# Refining a minibinder against a bacterial RNA-binding protein

The target is a bacterial RNA-binding protein, or possibly one domain of it.

Target sequence: MTITHSLKILPQYFAAVTEGRKTFEIRKNDRGFHEGDFIVLREWNGQEFTGGEIAKRITYITDFEQQPGFVVMGFQ

Starting binder sequence: SLSIDEMFDGMAAALKKVASDAEFEKFAKYMPKKREKGKRQYEERVKAAGGNLSPAEKQELKVDIVFDLFQEIQAKVFAGDDD

All structures and outcomes here are computed predictions, and none has been measured in the laboratory.

## Round 1: Val66Leu and Gln74Met

Both mutations lie in the binder's third helix. Val66 rests against target Phe70, while Gln74 touches target Tyr13 and hydrogen-bonds to target Lys22.

The predicted interface is far worse than that of the incumbent, the starting design. The variant cannot be placed reliably on the target. Methionine cannot replace the amide's hydrogen bond and leucine may crowd its site, but either could be responsible.

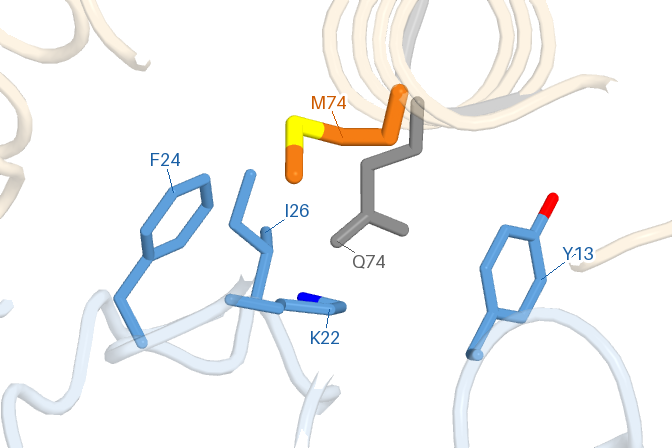
Gln74Met overlaid on the earlier design's pose, with the old side chain gray, the new one orange, and target Tyr13, Lys22, Phe24 and Ile26 blue. The close-ups each come from a single predicted structure, whose polar contacts are dashed; some don't hold up in repeat predictions, and the text doesn't count them.

## Round 2: Lys17Gln and Gln71Asn

Lys17, in the first helix, lies against target Tyr60. Gln71, in the third, grazes target Tyr13 and Ile26.

Predicted binding worsens. Gln17 still meets the tyrosine, and Asn71 brushes only target Tyr13. The cost may lie elsewhere: binder Leu2 leaves target Gln67, and binder Glu23 loses its hold on target Lys22 and the Thr23 backbone.

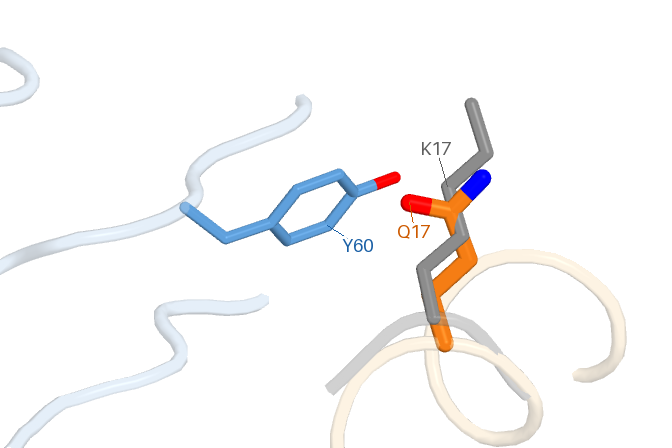
Lys17Gln beside target Tyr60.

## Round 3: Phe27Met and Gln74His

Phe27, in the second helix, meets target Phe24. Gln74 supplies the hydrogen bond to target Lys22.

In the model, this variant performs far worse than the incumbent. No dependable binding arrangement emerges, so contacts cannot show whether the lost aromatic pairing or the altered polar group matters more.

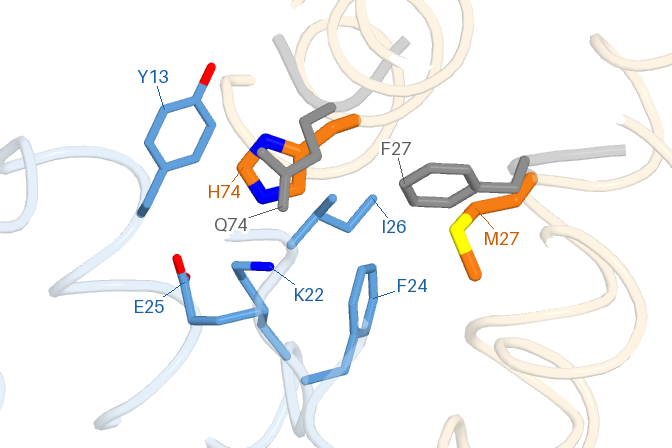
Gln74His and Phe27Met with target Tyr13, Lys22, Phe24 and Ile26.

## Round 4: Gln71Phe and Phe78Gln

Gln71 only skims the target. Phe78, further along the third helix, nestles among target Tyr13, Ala16, Lys22 and Phe24.

Think of this pair as a large downgrade to predicted binding. The binder's placement becomes uncertain. Glutamine plausibly fills the Phe78 site poorly, although the new bulk at position 71 could also interfere.

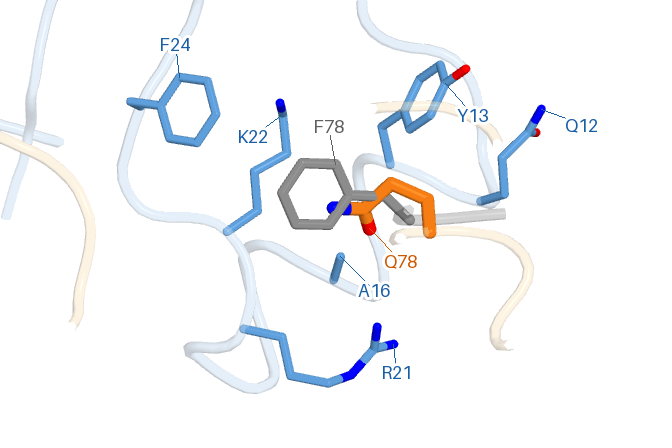
Phe78Gln amid target Tyr13, Ala16, Lys22 and Phe24.

## Round 5: Phe70Gln and Gln74Ile

Binder Phe70, in the third helix, covers target Ile26. One turn away, Gln74 contacts target Tyr13 and Lys22.

The computed verdict is reduced binding. Gln70 hardly reaches target Ile26, while Ile74 touches target Tyr13 and Ile26 but offers the lysine no hydrogen bond. The added nonpolar contact apparently cannot repay these losses.

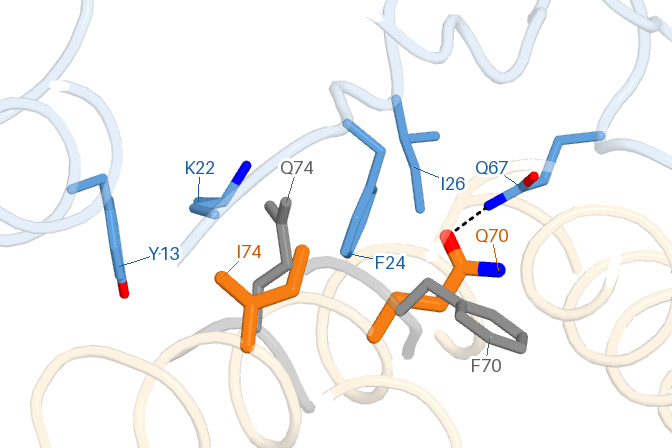
Gln74Ile and Phe70Gln near target Tyr13, Lys22 and Ile26.

## Round 6: Ser20Glu and Gln74Glu

Ser20, in the loop after the first helix, brushes target Thr23. Gln74 is a neutral partner for target Lys22 and also touches target Tyr13.

The predicted interface is better than the incumbent's, and both mutations carry forward. Glu74 forms a salt bridge with target Lys22 and leans on target Ile26. Glu20 merely grazes target Gly20, Arg21 and Thr23, and binder Glu23 loses some contacts nearby. Pairing opposite charges is the likeliest source of the gain, though neither mutation is tested alone.

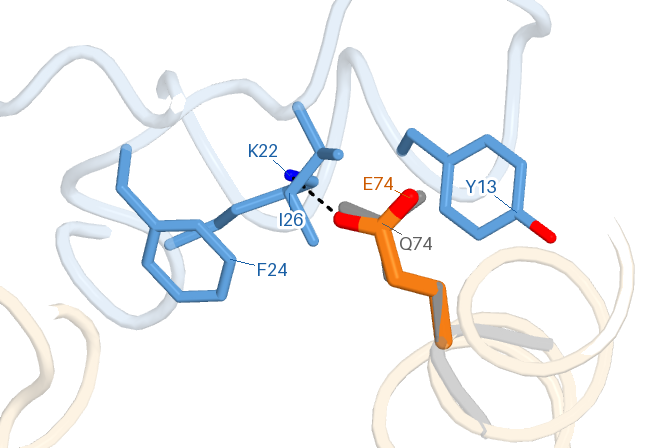
Gln74Glu with target Tyr13, Lys22, Phe24 and Ile26.

## Round 7: Asp64Glu and Asp83Arg

Asp64, in the third helix, forms a salt bridge with target Lys28. Asp83, at the binder's tail, has no lasting target contact.

Predicted binding holds about steady, so the incumbent stays. Neither new residue engages the target consistently. The bridge may be dispensable, or its loss may be offset by binder Glu23 regaining hydrogen bonds to target Thr23.

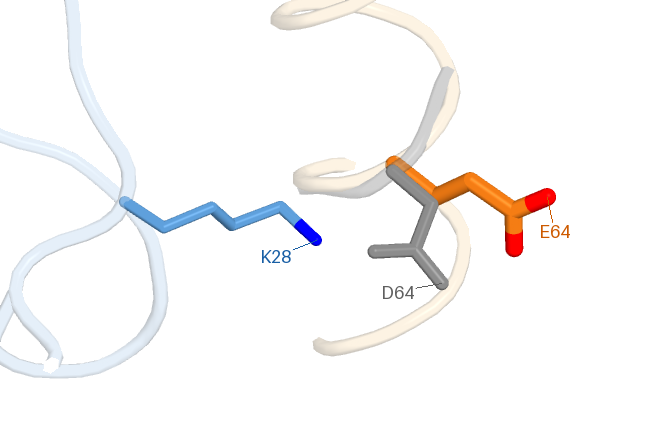
Asp64Glu and target Lys28.

## Round 8: Lys17Arg and Phe27Val

Both binder residues adjoin aromatic rings: Lys17 meets target Tyr60, and Phe27 meets target Phe24.

The variant is predicted to perform worse than the incumbent. Both replacements keep their partners, but binder Val18 loses contact with target Phe24. The smaller valine at position 27 may support the packing around that ring less well.

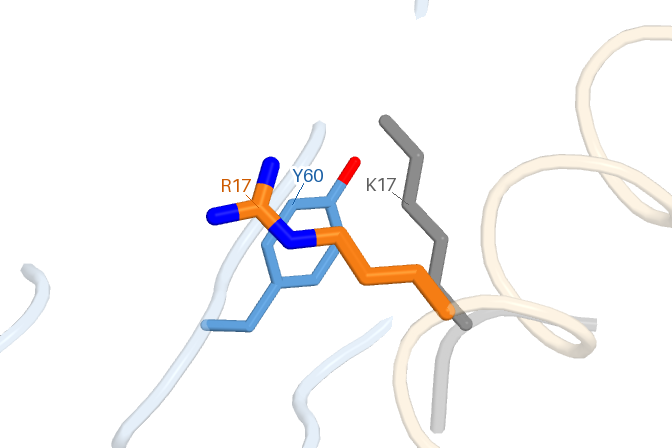
Lys17Arg next to target Tyr60.

## Round 9: Val63Asn and Asp64Ser

Val63, in the third helix, sits against target Gly69 and Phe70. Its neighbour Asp64 pairs with target Lys28.

Think of these mutations as roughly neutral for predicted binding; neither is kept. Asn63 hydrogen-bonds to the backbone of target Gln67 and Pro68, while Ser64 finds no stable partner. Position 63 seems to accept a polar group, whose bonds may compensate for the missing bridge.

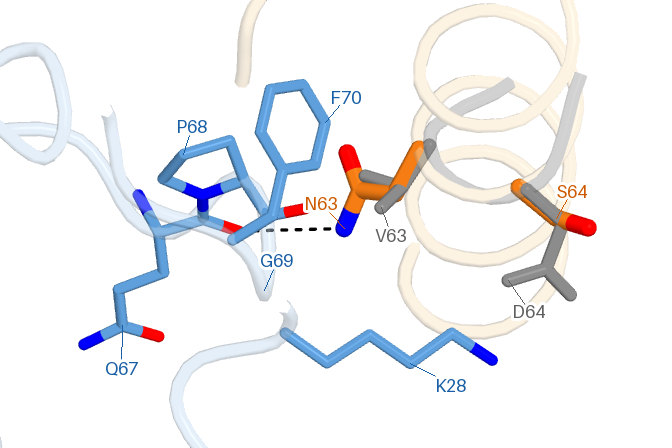
Val63Asn and Asp64Ser with target Lys28, Gln67, Pro68, Gly69 and Phe70.

## Round 10: Glu60Lys and Val63Ser

Glu60, in the third helix, makes no persistent target contact. Val63 touches target Gly69 and Phe70.

The modelled verdict is improved binding, and this variant becomes the incumbent. Lys60 lies against target Pro68, and Ser63 hydrogen-bonds to target Glu65. Swapping a negative charge for a positive one may also suit this glutamate-bearing loop, but the credit belongs to the pair.

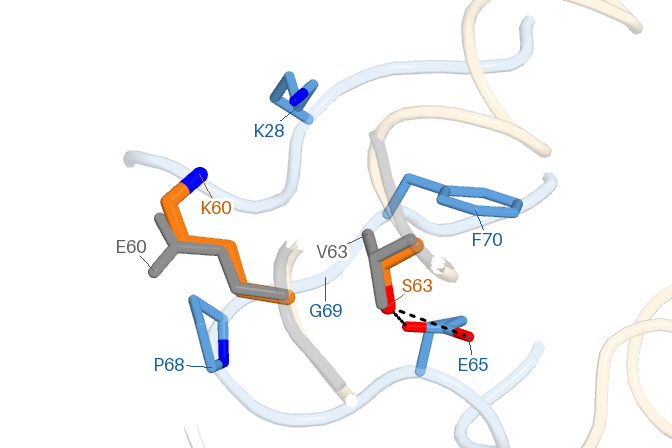
Val63Ser and Glu60Lys near target Glu65, Pro68, Gly69 and Phe70.

## Round 11: Ala14Ile and Glu23Ile

Ala14, in the first helix, now touches target Tyr60 and Val72. Glu23, in the second, rests on target Arg21.

The predicted interface is about equal to that of the incumbent, which stays. Ile14 reaches target Thr62, Phe64 and Val72, Ile23 keeps the arginine contact, and binder Glu74 slips off target Ile26. Contacts appear to be traded without net benefit.

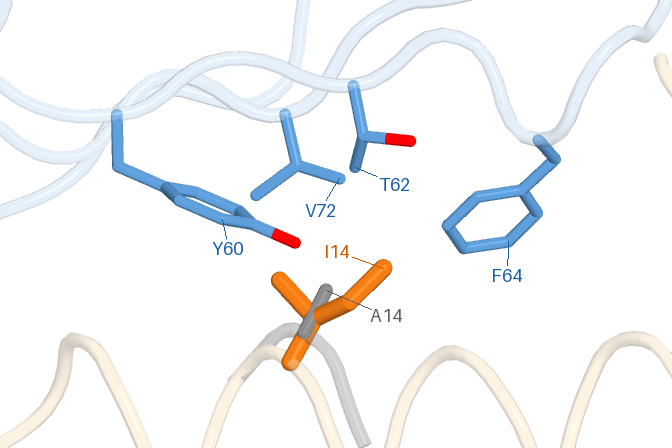
Ala14Ile among target Tyr60, Thr62, Phe64 and Val72.

## Round 12: Phe27Met and Phe67Tyr

Phe27 adjoins target Phe24. Phe67, midway along the third helix, spans target Ile26, Arg27, Lys28 and Phe70.

Computed binding worsens. Met27 retains its partner, but Tyr67 keeps only target Ile26 and Phe70, and binder Met11 leaves target Phe70 and Val72. The added hydroxyl may fit poorly and shift the binder, though methionine could contribute.

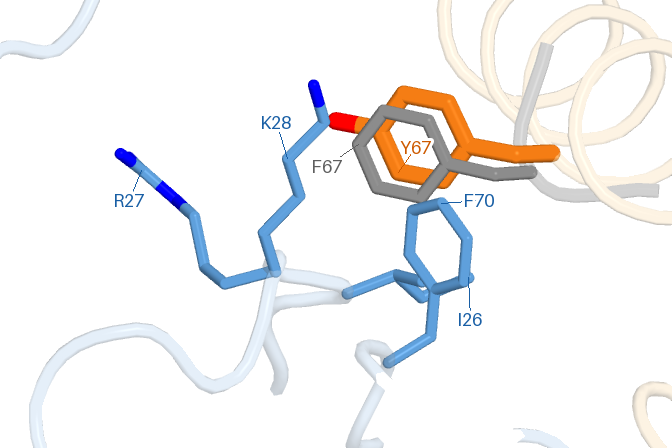
Phe67Tyr with target Ile26, Arg27, Lys28 and Phe70.

## Round 13: Leu15Phe and Val18Arg

Both first-helix residues touch target Phe24. Val18 also meets target Tyr60 and Gly74, and its backbone hydrogen-bonds to target Thr23.

The modelled variant performs far worse than the incumbent. It has no trustworthy placement, so its contacts are unknown. A long charged side chain beside a larger ring probably overfills this nonpolar patch.

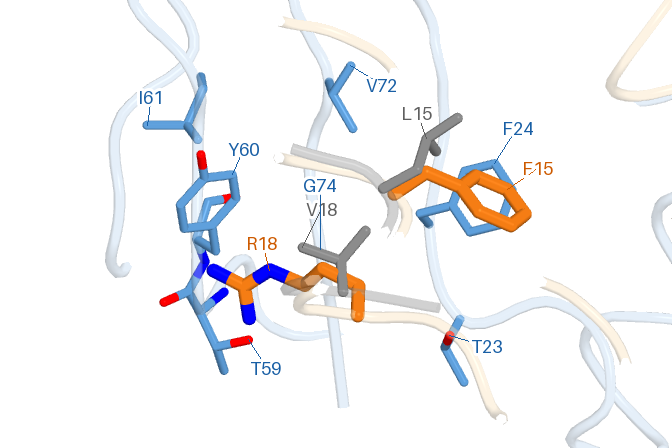
Val18Arg and Leu15Phe overlaid on the earlier design's pose, near target Thr23, Phe24, Tyr60 and Gly74.

## Round 14: Ala14Phe and Val18Phe

Ala14 and Val18 sit one turn apart, together covering target Phe24, Tyr60, Val72 and Gly74.

Consider this a downgrade to expected binding. Phe14 adds contact with target Phe24, but Phe18 retains only target Tyr60 and loses the backbone hydrogen bond. Two rings may be too bulky for the helix to seat closely.

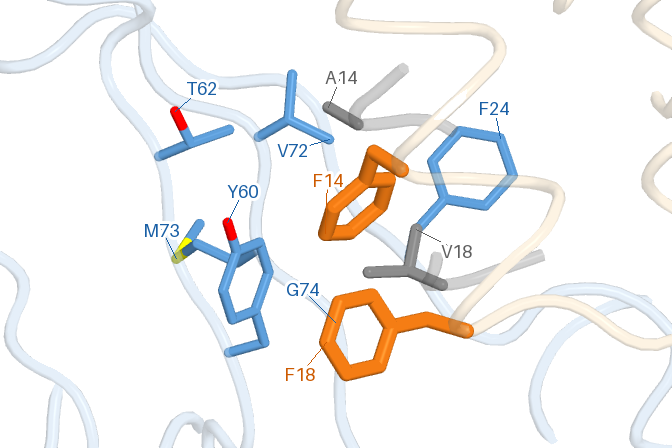
Ala14Phe and Val18Phe with target Phe24, Tyr60, Val72 and Gly74.

## Round 15: Ala19Ser and Glu23Asp

Ala19, in the loop after the first helix, touches target Phe24. Glu23 lies against target Arg21.

The predicted verdict is essentially unchanged binding, and the incumbent remains. Ser19 only skims target Thr23 and Phe24, and Asp23 scarcely reaches the arginine. Loosening these contacts costs little, suggesting that they are peripheral.

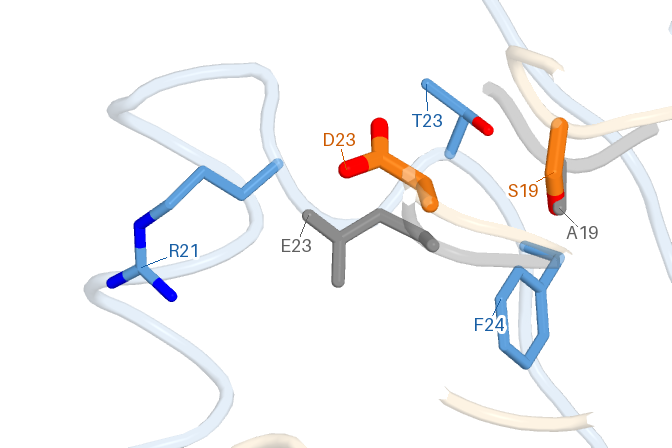
Ala19Ser and Glu23Asp beside target Arg21, Thr23 and Phe24.

## Round 16: Ala14Gly and Phe70Asp

The methyl group of Ala14 meets target Tyr60 and Val72, while binder Phe70 covers target Ile26.

The computed interface is far worse than the incumbent's. Gly14 just brushes target Thr62 and Val72, Asp70 grazes target Ile26, and binder Met11 loses target Phe64, Phe70 and Val72. Glycine tends to destabilize helices and aspartate suits nonpolar surfaces poorly, so both may contribute.

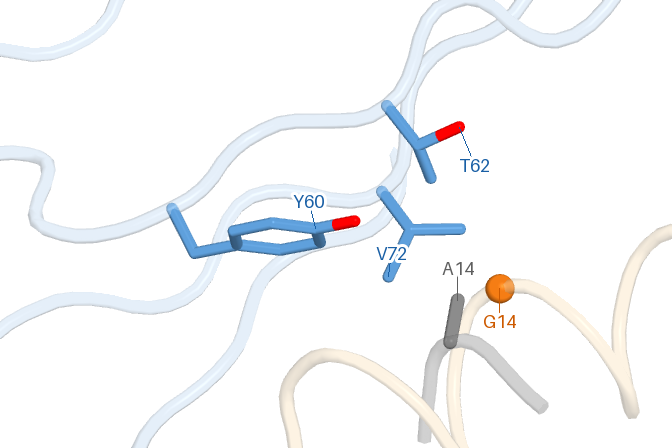
Ala14Gly near target Tyr60, Thr62 and Val72.

## Round 17: Ala14Leu and Val18Ile

Ala14 contacts target Tyr60 and Val72, and Val18 fits against target Phe24, Tyr60 and Gly74.

Binding is predicted to worsen. Leu14 keeps the alanine's partners, but Ile18 preserves only its backbone hydrogen bond, and binder Lys17 leaves target Tyr60. Since a larger residue at position 14 is tolerated in round 11, position 18 may have the tighter size limit.

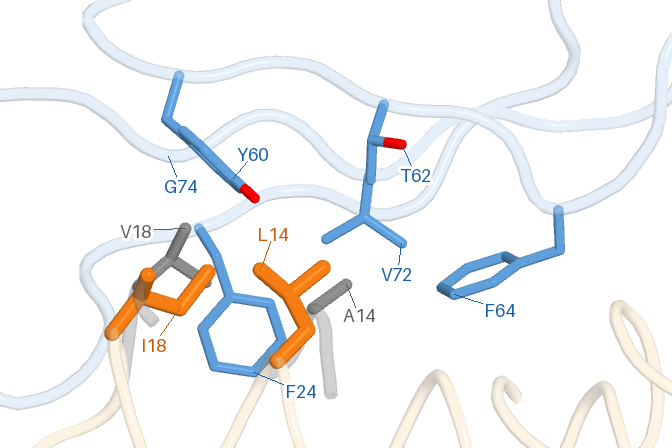
Val18Ile and Ala14Leu with target Phe24, Tyr60, Val72 and Gly74.

## Round 18: Asp64Trp and Phe67Leu

Asp64 and Phe67 both engage target Lys28, and the ring also covers target Ile26, Arg27 and Phe70.

This variant is predicted to perform far worse than the incumbent. Trp64 grazes target Gln67, Leu67 holds only target Phe70, and first-helix contacts loosen. Losing the salt bridge is tolerated in rounds 7 and 9, so the missing Phe67 ring or tryptophan's bulk is the likelier cause.

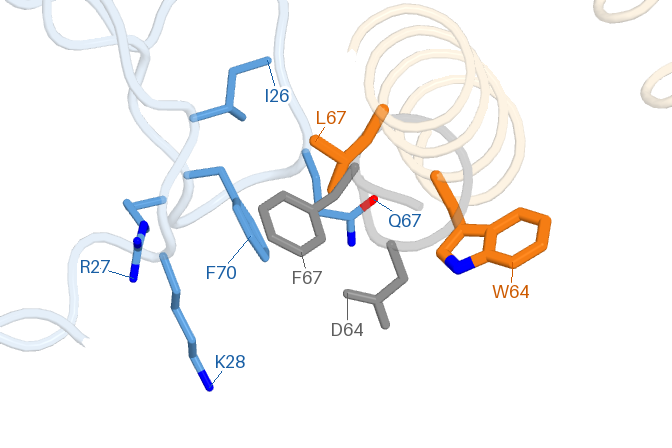
Phe67Leu and Asp64Trp with target Ile26, Arg27, Lys28, Gln67 and Phe70.

## The final design: Ser20Glu, Glu60Lys, Val63Ser and Gln74Glu

The best design is the incumbent from round 10. Its interface is modelled with confidence, and its predicted binding is far better than that of the start.

Final binder sequence: SLSIDEMFDGMAAALKKVAEDAEFEKFAKYMPKKREKGKRQYEERVKAAGGNLSPAEKQKLKSDIVFDLFQEIEAKVFAGDDD

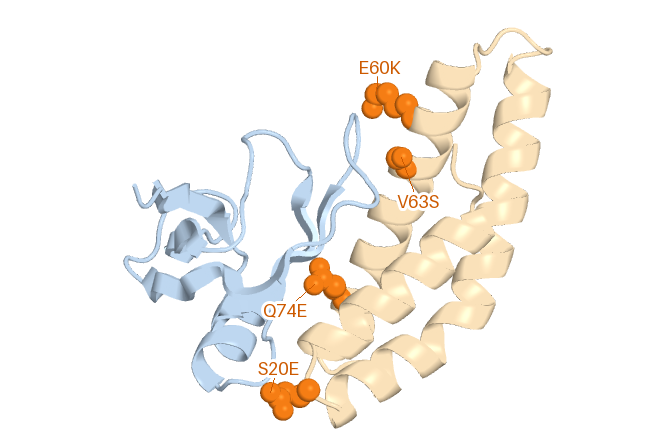
The final complex, with the target pale blue, the binder pale orange and the mutated side chains as orange spheres.

## What this target wants from a binder

The predictions favor a closely fitted nonpolar core. Binder Met11, Ala14, Leu15, Val18 and Phe27 cover the surface around target Phe24, Tyr60 and Val72, with compact valine preferred at position 18. Phenylalanines at binder positions 67 and 70 cover target Ile26, and another at 78 sits between target Tyr13 and Phe24.

Around that core, they favor matched polar partners: glutamate at binder position 74 for target Lys22, and serine at 63 with lysine at 60 for target Glu65 and Pro68. Binder Glu20 is retained but makes little contact, and positions 19, 23 and 83 appear tolerant.

The models disfavor enlarging position 18, replacing the interface phenylalanines, putting charges on the nonpolar surface, and leaving target Lys22 without a good polar partner. Because every mutation is tested in a pair, these preferences for individual positions remain inferences.